Antibody mutations at a site on class IV adenylate cyclase

An antibody facing this site on class IV adenylate cyclase must deal with helices, strands and loops that mix charged, polar and nonpolar groups. Covering nonpolar surface is generally favorable, but each polar group taken out of water needs a suitable new partner. Whether a mutation helps or hurts binding is a computed prediction here, as are all the structures, and no measurement confirms either.

Target sequence: MQYEVEQKYAVPDRVMLELQLDKLGIVWGETVQQRDAYYNHPARDFAQTDEAIRIRTSAGKHCITYKGPRIDQTTKTRQEIELPLGPPATSDAAEQLLAALGFTYVAVVEKTRRTGTLPWQNQPLTIAIDEVAGLGTYIEIELMASEESLSVAQDVVQQVASKLQLQGSIRVGYLDLLLSDSHPQ

Starting antibody Fv: VH: EVQLVQSGAEVKKPGSSVKVSCKASGGTFSNYAYSWVRQAPGQGLEWMGGITVFYGTANYAQKFQGRVTITADESTSTAYMELSSLRSEDTAVYYCARDNISVSGGSYLAVSWGQGTLVTVSS VL: NFMLTQPHSVSESPGKTVTISCTRSSGNINLNFVYWYQQRPGSAPTTVIYRNKKRPSGVPDRFSGSIDSSSNSASLTISGLKTEDEADYYCQSGDYKIETSVFGGGTKLTVL

Predicted structure:
């Protein structure tokens, strides 16, 4: 079974961070715009139940995603149901469906994401640098692991974060950050 | 606390232009959308337009398209509204307002309001 | 594109409850936030409800907001009315996808 080992950090100086990543040999991939519209259930408060539903637009493609509550507080395991959507008219129909079922709008998370692969000790880490509207700049460091290599992958992600002088990992998503009473900086 | 401070009252002649400023404090300026809302004497609130500072994109109500220009200056944390070809019907109090761009930026809703700027258009 | 319709005026006695409606003419009320503003004579508006039902700091819990998707409307409910609640009340909503916004016509609340 494959696990995603992921850590998120605020980035106070993006220029310096990208220079450090370049020195470490990152191979940059694409930069994309992502627009995530989030909705709340009519009968249960997803902020309290640790659930989410969104319609994502990324690189001209649309999908609707449900995320169930985290099953275990020590792993990042949760049910995810992702349904790709057709043309732009189909994403409007999905929104109309949610509205008819009584879902209410929560927020839009818009970001520009630059991705790259960082080779580190023979392991290809995925790096994402996000400029998030209403929040600021963040980095996500991700490595795929098996159950047997999970703790090693966690150490590797932490080593990279320490090398980049990143502090205060963030365990919540951007929606939670936007809706909290305190915003970074 | 006062987060939005507007420029002072103005008296203008018909056919001229007015530019109202809105100086923001608190929070990161580019994280907000700024709206301009007017209220003629004895009338309700009327949305004129707004700007999403992060994108630098302005949107206008159809009634004001072509006469209003909304801008933002990040270096001074100030939003501006300029209304041209003034008429006596443009006599109103003009308010700026803001909210976080990711929650209501595309809808130009308001958590914070400026104190208002009276613009009087008379000959 | 759309209008928000409010009653022109409402009145009620101190201690009672009043509900002010805001009906959206087209599009879905539950797909965009509804905010509520209070405006006393001679003053700037202040926000009493944001994001459909949340209260800013300093707004008493007797103010509440709700959404009714079946009637395509929002409501501001003020319980335990006080004379200081006498004001004009406006709803606002928009369309975040086409980036437009609309105010309701306003409701004068009289506390008799």
């Amino acid at each position: 079974m494959q696990y995603e080992v992921e850590q998120k950090y605020a980035v106070p100086d993006r220029v310096m961070l990208e220079l450090q990543l370049d020195k470490l040999g990152i191979v940059w991939g694409e930069t994309v715009q992502q627009r995530d519209a989030y909705y709340n259930h009519p009968a249960r408060d997803f902020a309290q139940t640790d659930e989410a539903i969104r319609i994502r637009t990324s690189a001209g493609k649309h999908c609707i995603t449900y995320k169930g509550p985290r099953i275990d507080q020590t792993t990042k395991t949760r049910q995810e149901i992702e349904l790709p959507l057709g043309p732009p008219a189909t994403s409007d129909a999905a929104e109309q469906l949610l509205a008819a079922l009584g879902f209410t709008y929560v927020a839009v998370v818009e970001k520009t994401r630059r991705t790259g692969t960082l080779p580190w000790q023979n392991q290809p880490l995925t790096i994402a640098i996000d400029e998030v509207a209403g929040l600021g700049t963040y980095i996500e460091i991700e490595l795929m692991a098996s159950e047997e290599s999970l703790s090693v992958a966690q150490d590797v992600v932490q080593q990279v974060a320490s090398k980049l002088q990143l502090q205060g990992s963030i365990r919540v998503g951007y929606l939670d950050l936007l809706l909290s009473d305190s915003h970074p900086q | 606390e006062v987060q939005l401070v507007q420029s002072g009252a103005e008296v203008k002649k018909p056919g001229s232009s007015v530019k109202v400023s809105c100086k923001a404090s608190g929070g990161t300026f580019s994280n907000y959308a700024y709206s301009w809302v007017r209220q003629a004497p004895g009338q309700g609130l009327e949305w004129m337009g707004g700007i999403t500072v992060f994108y630098g994109t302005a949107n206008y109500a159809q009634k004001f398209q072509g006469r209003v220009t909304i801008t933002a200056d990040e270096s001074t944390s100030t939003a501006y509204m300029e209304l041209s070809s003034l008429r006596s019907e443009d006599t109103a109090v003009y308010y700026c307002a803001r909210d976080n761009i990711s929650v209501s930026g595309g809808s130009y809703l308001a958590v914070s309001w400026g104190q208002g700027t009276l613009v009087t258009v008379s000959s | 594109n759309f209008m928000l319709t409010q009653p022109h005026s409402v009145s009620e006695s101190p201690g009672k409850t009043v509900t002010i409606s805001c009906t959206r003419s087209s599009g879905n009320i539950n797909l965009n936030f509804v905010y509520w503003y209070q405006q006393r004579p001679g003053s700037a508006p202040t926000t009493v409800i944001y994001r459909n039902k949340k209260r800013p700091s300093g707004v008493p819990d007797r103010f509440s907001g709700s959404i009714d998707s079946s009637s395509n409307s929002a409501s501001l409910t003020i319980s335990g009315l006080k004379t200081e609640d006498e004001a004009d009340y406006y709803c606002q909503s928009g369309d975040y996808k086409i980036e437009t916004s609309v105010f309701g016509g306003g409701t004068k609340l009289t506390v008799l």

H: and L: mark the antibody's heavy and light chains, each numbered sequentially, while residues without a prefix belong to the target. Every candidate is made from, and compared with, the parent sequence, meaning the best design so far.

Q: What is the effect of H:S102K, in CDR-H3?

A: The candidate scores far above the starting design. H:Ser102 simply rests against Leu178. H:Lys102 reaches Leu135 and hydrogen bonds to Ser180 and the Leu177 backbone, while its own backbone bonds to that of Leu178. A long, positively charged side chain plausibly suits this helix end, where backbone carbonyls are exposed. Although L:Tyr96 loses a hydrogen bond to Tyr39, the mutation is carried forward.

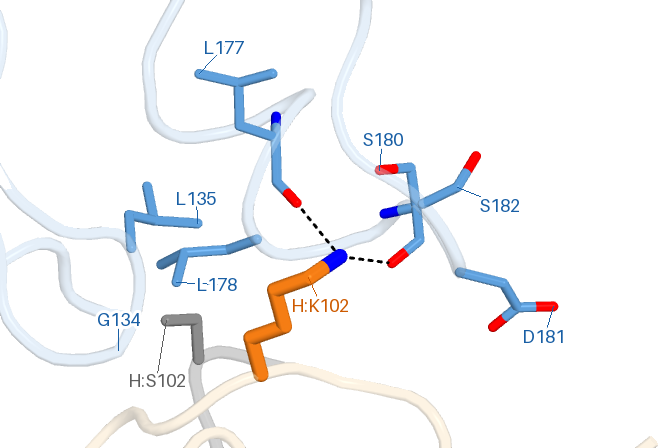
H:S102K is shown with the old binder laid onto the new pose, the old side chain gray, the new one orange, and target residues including Leu135, Leu177, Leu178 and Ser180 blue. In every panel, a dashed line is a polar contact in that particular model; the text counts only contacts that most of the models share.

Q: How do H:Y32N in CDR-H1 and H:F54Y in CDR-H2 fare together?

A: The modelled interface is essentially unchanged, and the parent sequence stays. Neither H:Tyr32 nor H:Asn32 keeps steady contact with the target, and H:Tyr54 covers Ala133 and Gly134 just as phenylalanine does. H:Lys102 loses its hydrogen bond to Ser180 with no evident net cost.

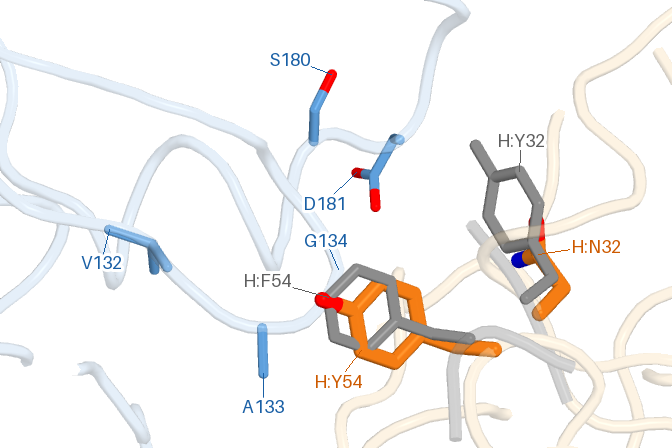
H:Y32N and H:F54Y appear with target residues Ala133, Gly134, Ser180 and Asp181.

Q: What follows from H:N100S, in CDR-H3?

A: The predicted effect is neutral, so the mutation is left behind. H:Asn100 only grazes Leu178, Ser180 and Asp181, and the shorter serine has no lasting contact. Those glancing interactions seem to contribute little.

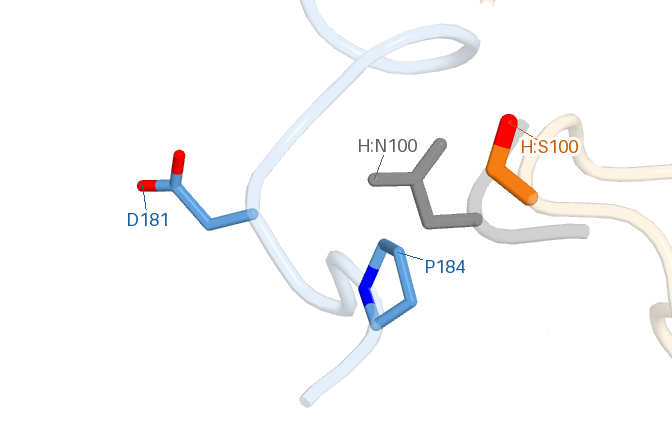
H:N100S is drawn with target residues Asp181 and Pro184.

Q: How does H:Y32W, in CDR-H1, compare with the parent sequence?

A: It scores below it. Like the tyrosine, H:Trp32 has no steady target contact, while H:Ile101 comes away from Leu179 and H:Lys102 loses its Ser180 bond. The larger ring may disturb CDR-H3 indirectly, which would fit the apparent tolerance of the smaller asparagine.

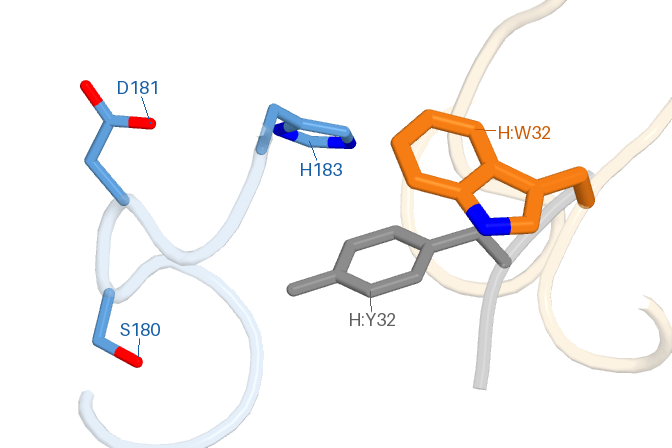
H:Y32W is shown with target residues Ser180, Asp181 and His183.

Q: What happens with H:N100P, in CDR-H3?

A: The modelled interface deteriorates sharply, and the antibody can no longer be placed reliably. Since serine is tolerated, losing the faint contacts of H:Asn100 is an unlikely cause. Proline restricts the backbone and removes its amide hydrogen, so it may distort the loop.

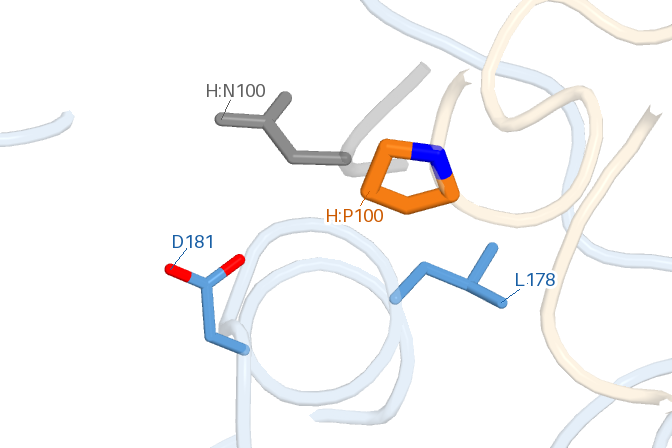
H:N100P is laid onto the earlier design's pose beside target residues Leu178 and Asp181.

Q: What does L:Y96E do in CDR-L3?

A: Its predicted effect is negative. L:Tyr96 hydrogen bonds to Glu95 and lies against Glu95, Tyr105 and Val108, and glutamate trades all this for a salt bridge with Arg35. The pose shifts, bringing L:Asn28 and L:Asn30 against Ala99 while CDR-H3 loses contacts with Leu179 and Ser180. Placing a negative charge near Glu95 and giving up the packing probably outweigh the new bridge.

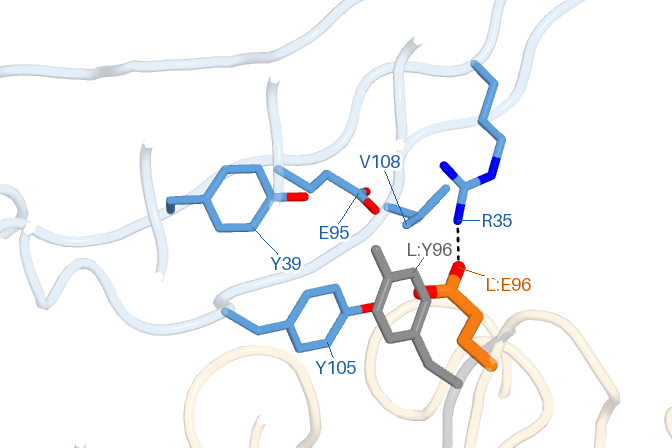
L:Y96E appears among target residues Arg35, Glu95, Tyr105 and Val108.

Q: Where does H:S104F, in CDR-H3, rank?

A: The candidate scores below the parent sequence. H:Ser104 just brushes Val108 and Leu178, whereas phenylalanine presses against Ala133, Gly134 and Leu178. However, H:Ile101 loses Leu179 and H:Lys102 loses its Ser180 bond. The ring may gain its contacts at the expense of the whole loop's fit.

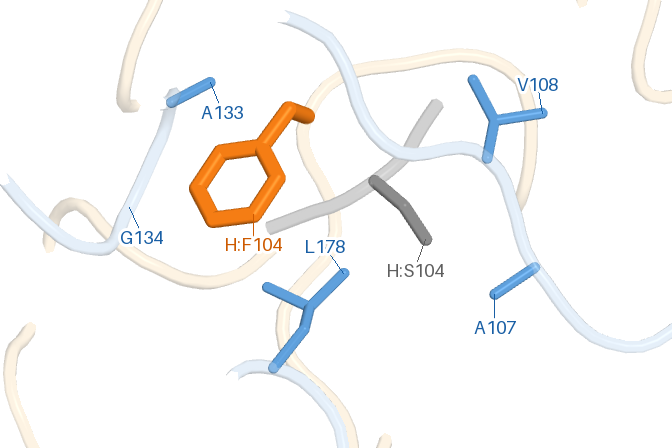
H:S104F is drawn with target residues Val108, Ala133, Gly134 and Leu178.

Q: What is the result of L:L31N, in CDR-L1?

A: The predicted effect is strongly negative, with no dependable bound arrangement. L:Leu31 nestles against Tyr39, Glu95 and Ala99. Asparagine is similar in size but polar, so it likely pays to shed water without replacing the leucine's nonpolar packing.

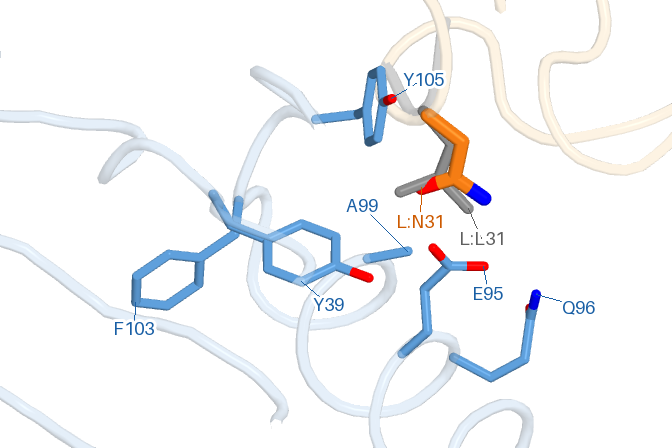
L:L31N is superimposed on the earlier design's pose with target residues Tyr39, Glu95 and Ala99.

Q: What comes of combining L:N32S in CDR-L1 with L:Y96R in CDR-L3?

A: The candidate scores about level with the parent sequence and is not kept. L:Ser32, like the asparagine, hardly meets Tyr105. L:Arg96 retains packing against Tyr105 and forms a salt bridge with Glu95, but sits near the like charge of Arg35. Elsewhere, H:Lys102 and L:Asn28 lose hydrogen bonds to Ser180 and Gln96 respectively, and L:Leu31 leaves Tyr39. Gains and losses may cancel, though the two mutations cannot be judged separately.

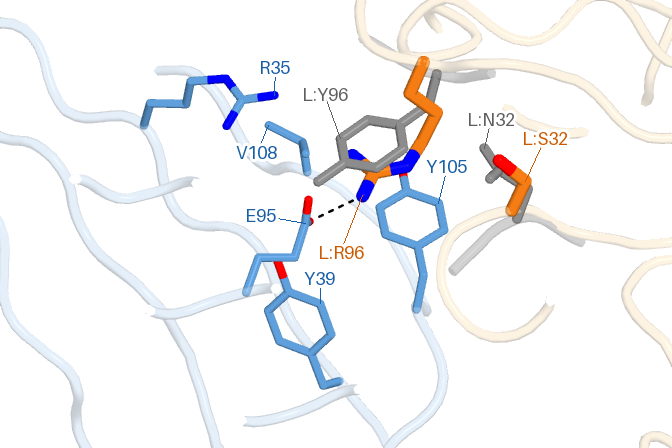
L:N32S and L:Y96R are shown with target residues Arg35, Glu95 and Tyr105.

Q: How does the interface respond to H:N100Y, in CDR-H3?

A: The modelled interface deteriorates greatly. Where asparagine makes only light contact, H:Tyr100 leans on Leu178 and hydrogen bonds to the Gly134 backbone. Meanwhile, H:Ile101 parts from Leu179 and H:Lys102 loses its Ser180 bond. These contacts do not explain the size of the drop, but a bulky ring may strain a loop that accommodates asparagine or serine.

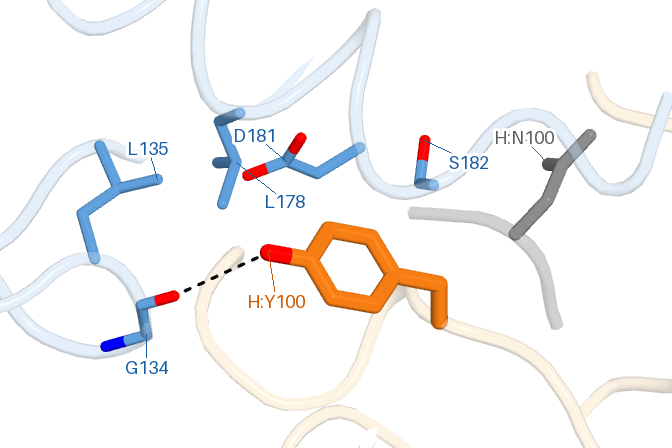
H:N100Y appears with target residues Gly134, Leu135, Leu178 and Asp181.

Q: What is the effect of L:N30D, in CDR-L1?

A: This candidate scores far below the parent sequence, and its placement on the target is uncertain. L:Asn30 hydrogen bonds to the backbones of Ala99 and Phe103, touches Thr104, and pairs backbone to backbone with Tyr105. Aspartate has nearly the same shape, but its charged side chain cannot donate hydrogen bonds and would probably repel backbone carbonyls.

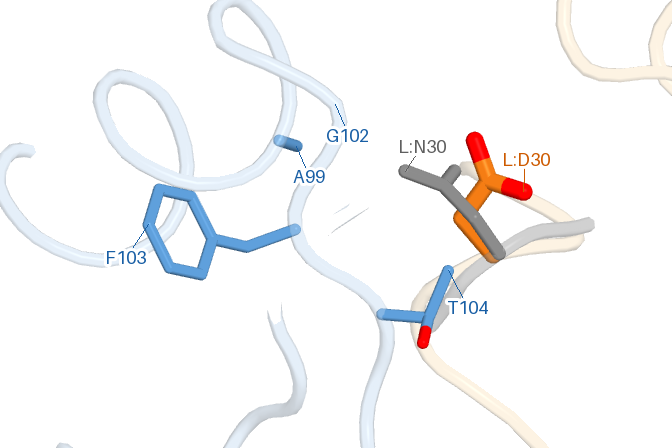
L:N30D is laid onto the earlier design's pose near target residues Ala99, Phe103 and Thr104.

Q: How do H:F54Y in CDR-H2 and L:Y96R in CDR-L3 fare as a pair?

A: The predicted effect is positive, and both join the parent sequence. H:Tyr54 stays against Ala133, though the Gly134 contact lapses, as does the bond from H:Lys102 to Ser180. L:Arg96 keeps Tyr105, gives up Val108, and replaces the tyrosine's hydrogen bond to Glu95 with a salt bridge, which may outweigh repulsion from Arg35. Neither mutation is tested alone, and each also occurs in a neutral pair, so the gain belongs to the combination.

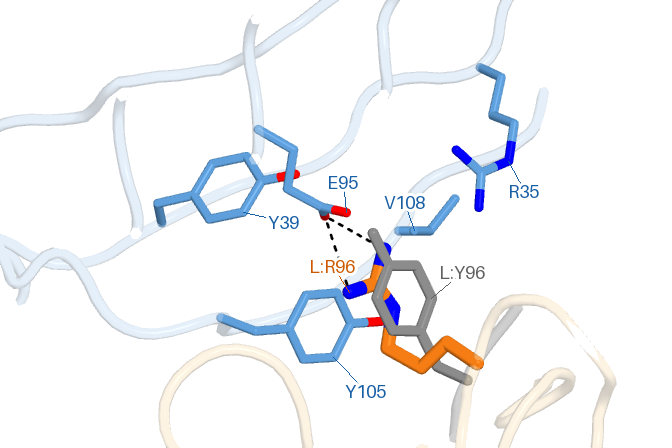
L:Y96R is drawn among target residues Arg35, Glu95, Tyr105 and Val108.

Q: What happens with H:Y54G, in CDR-H2?

A: The candidate scores about the same, so the tyrosine stays. Glycine gives up the Ala133 contact, and H:Tyr55 switches its hydrogen bond from Glu110 to the Gly134 backbone. H:Ile101 and H:Lys102 also lose packing against Leu179 and Leu178 respectively. The ring appears dispensable, and losing the Leu179 contact evidently need not lower a candidate's standing.

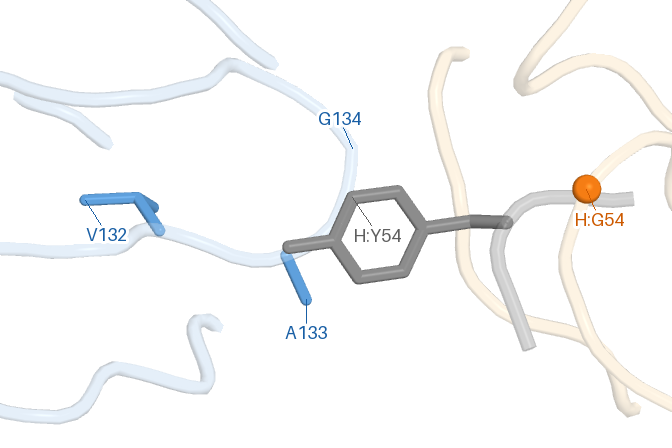
H:Y54G is shown with target residues Val132, Ala133 and Gly134.

Q: What does L:F33P do in CDR-L1?

A: The modelled interface improves, and the mutation is kept. L:Phe33 lies against Tyr105 and Val106, whereas proline touches only Tyr105, and L:Tyr50 loses a hydrogen bond to Asp181. The contacts do not account for the gain. Proline might hold this loop in a favorable shape.

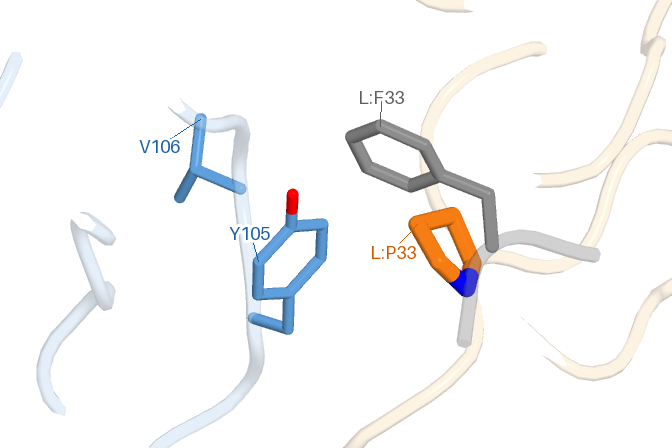
L:F33P appears beside target residues Tyr105 and Val106.

The best design overall carries H:S102K, H:F54Y, L:Y96R and L:F33P. It scores far above the start, and its interface is predicted with confidence.

Final sequence: VH: EVQLVQSGAEVKKPGSSVKVSCKASGGTFSNYAYSWVRQAPGQGLEWMGGITVYYGTANYAQKFQGRVTITADESTSTAYMELSSLRSEDTAVYYCARDNIKVSGGSYLAVSWGQGTLVTVSS VL: NFMLTQPHSVSESPGKTVTISCTRSSGNINLNPVYWYQQRPGSAPTTVIYRNKKRPSGVPDRFSGSIDSSSNSASLTISGLKTEDEADYYCQSGDRKIETSVFGGGTKLTVL

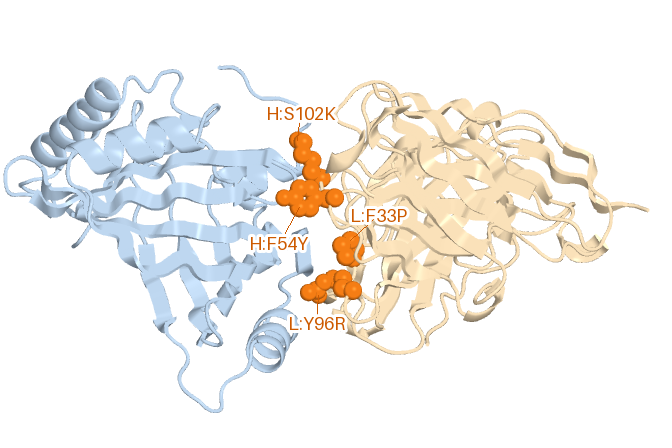
The whole final complex has the target in pale blue, the binder in pale orange, and the side chains that differ from the start as orange spheres.

The predictions favor a binder anchored by H:Lys102 at the helix end around Leu177 and Leu178, by the hydrogen-donating amide of L:Asn30 at the backbones of Ala99 and Phe103, and by nonpolar L:Leu31 against Ala99. Positive side chains appear to suit the acidic patch: L:Lys97, never varied, pairs with Asp92 and Glu95, and L:Arg96, favored together with H:Tyr54, pairs with Glu95. Beside Tyr105, compact L:Pro33 is preferred to phenylalanine.

They disfavor acids in place of L:Asn30 or L:Tyr96, a polar amide in place of L:Leu31, proline in place of H:Asn100, and bulkier aromatic replacements for H:Tyr32, H:Asn100 or H:Ser104. At this site, matching the local chemistry and preserving loop fit seem to matter more to predicted binding than adding contacts.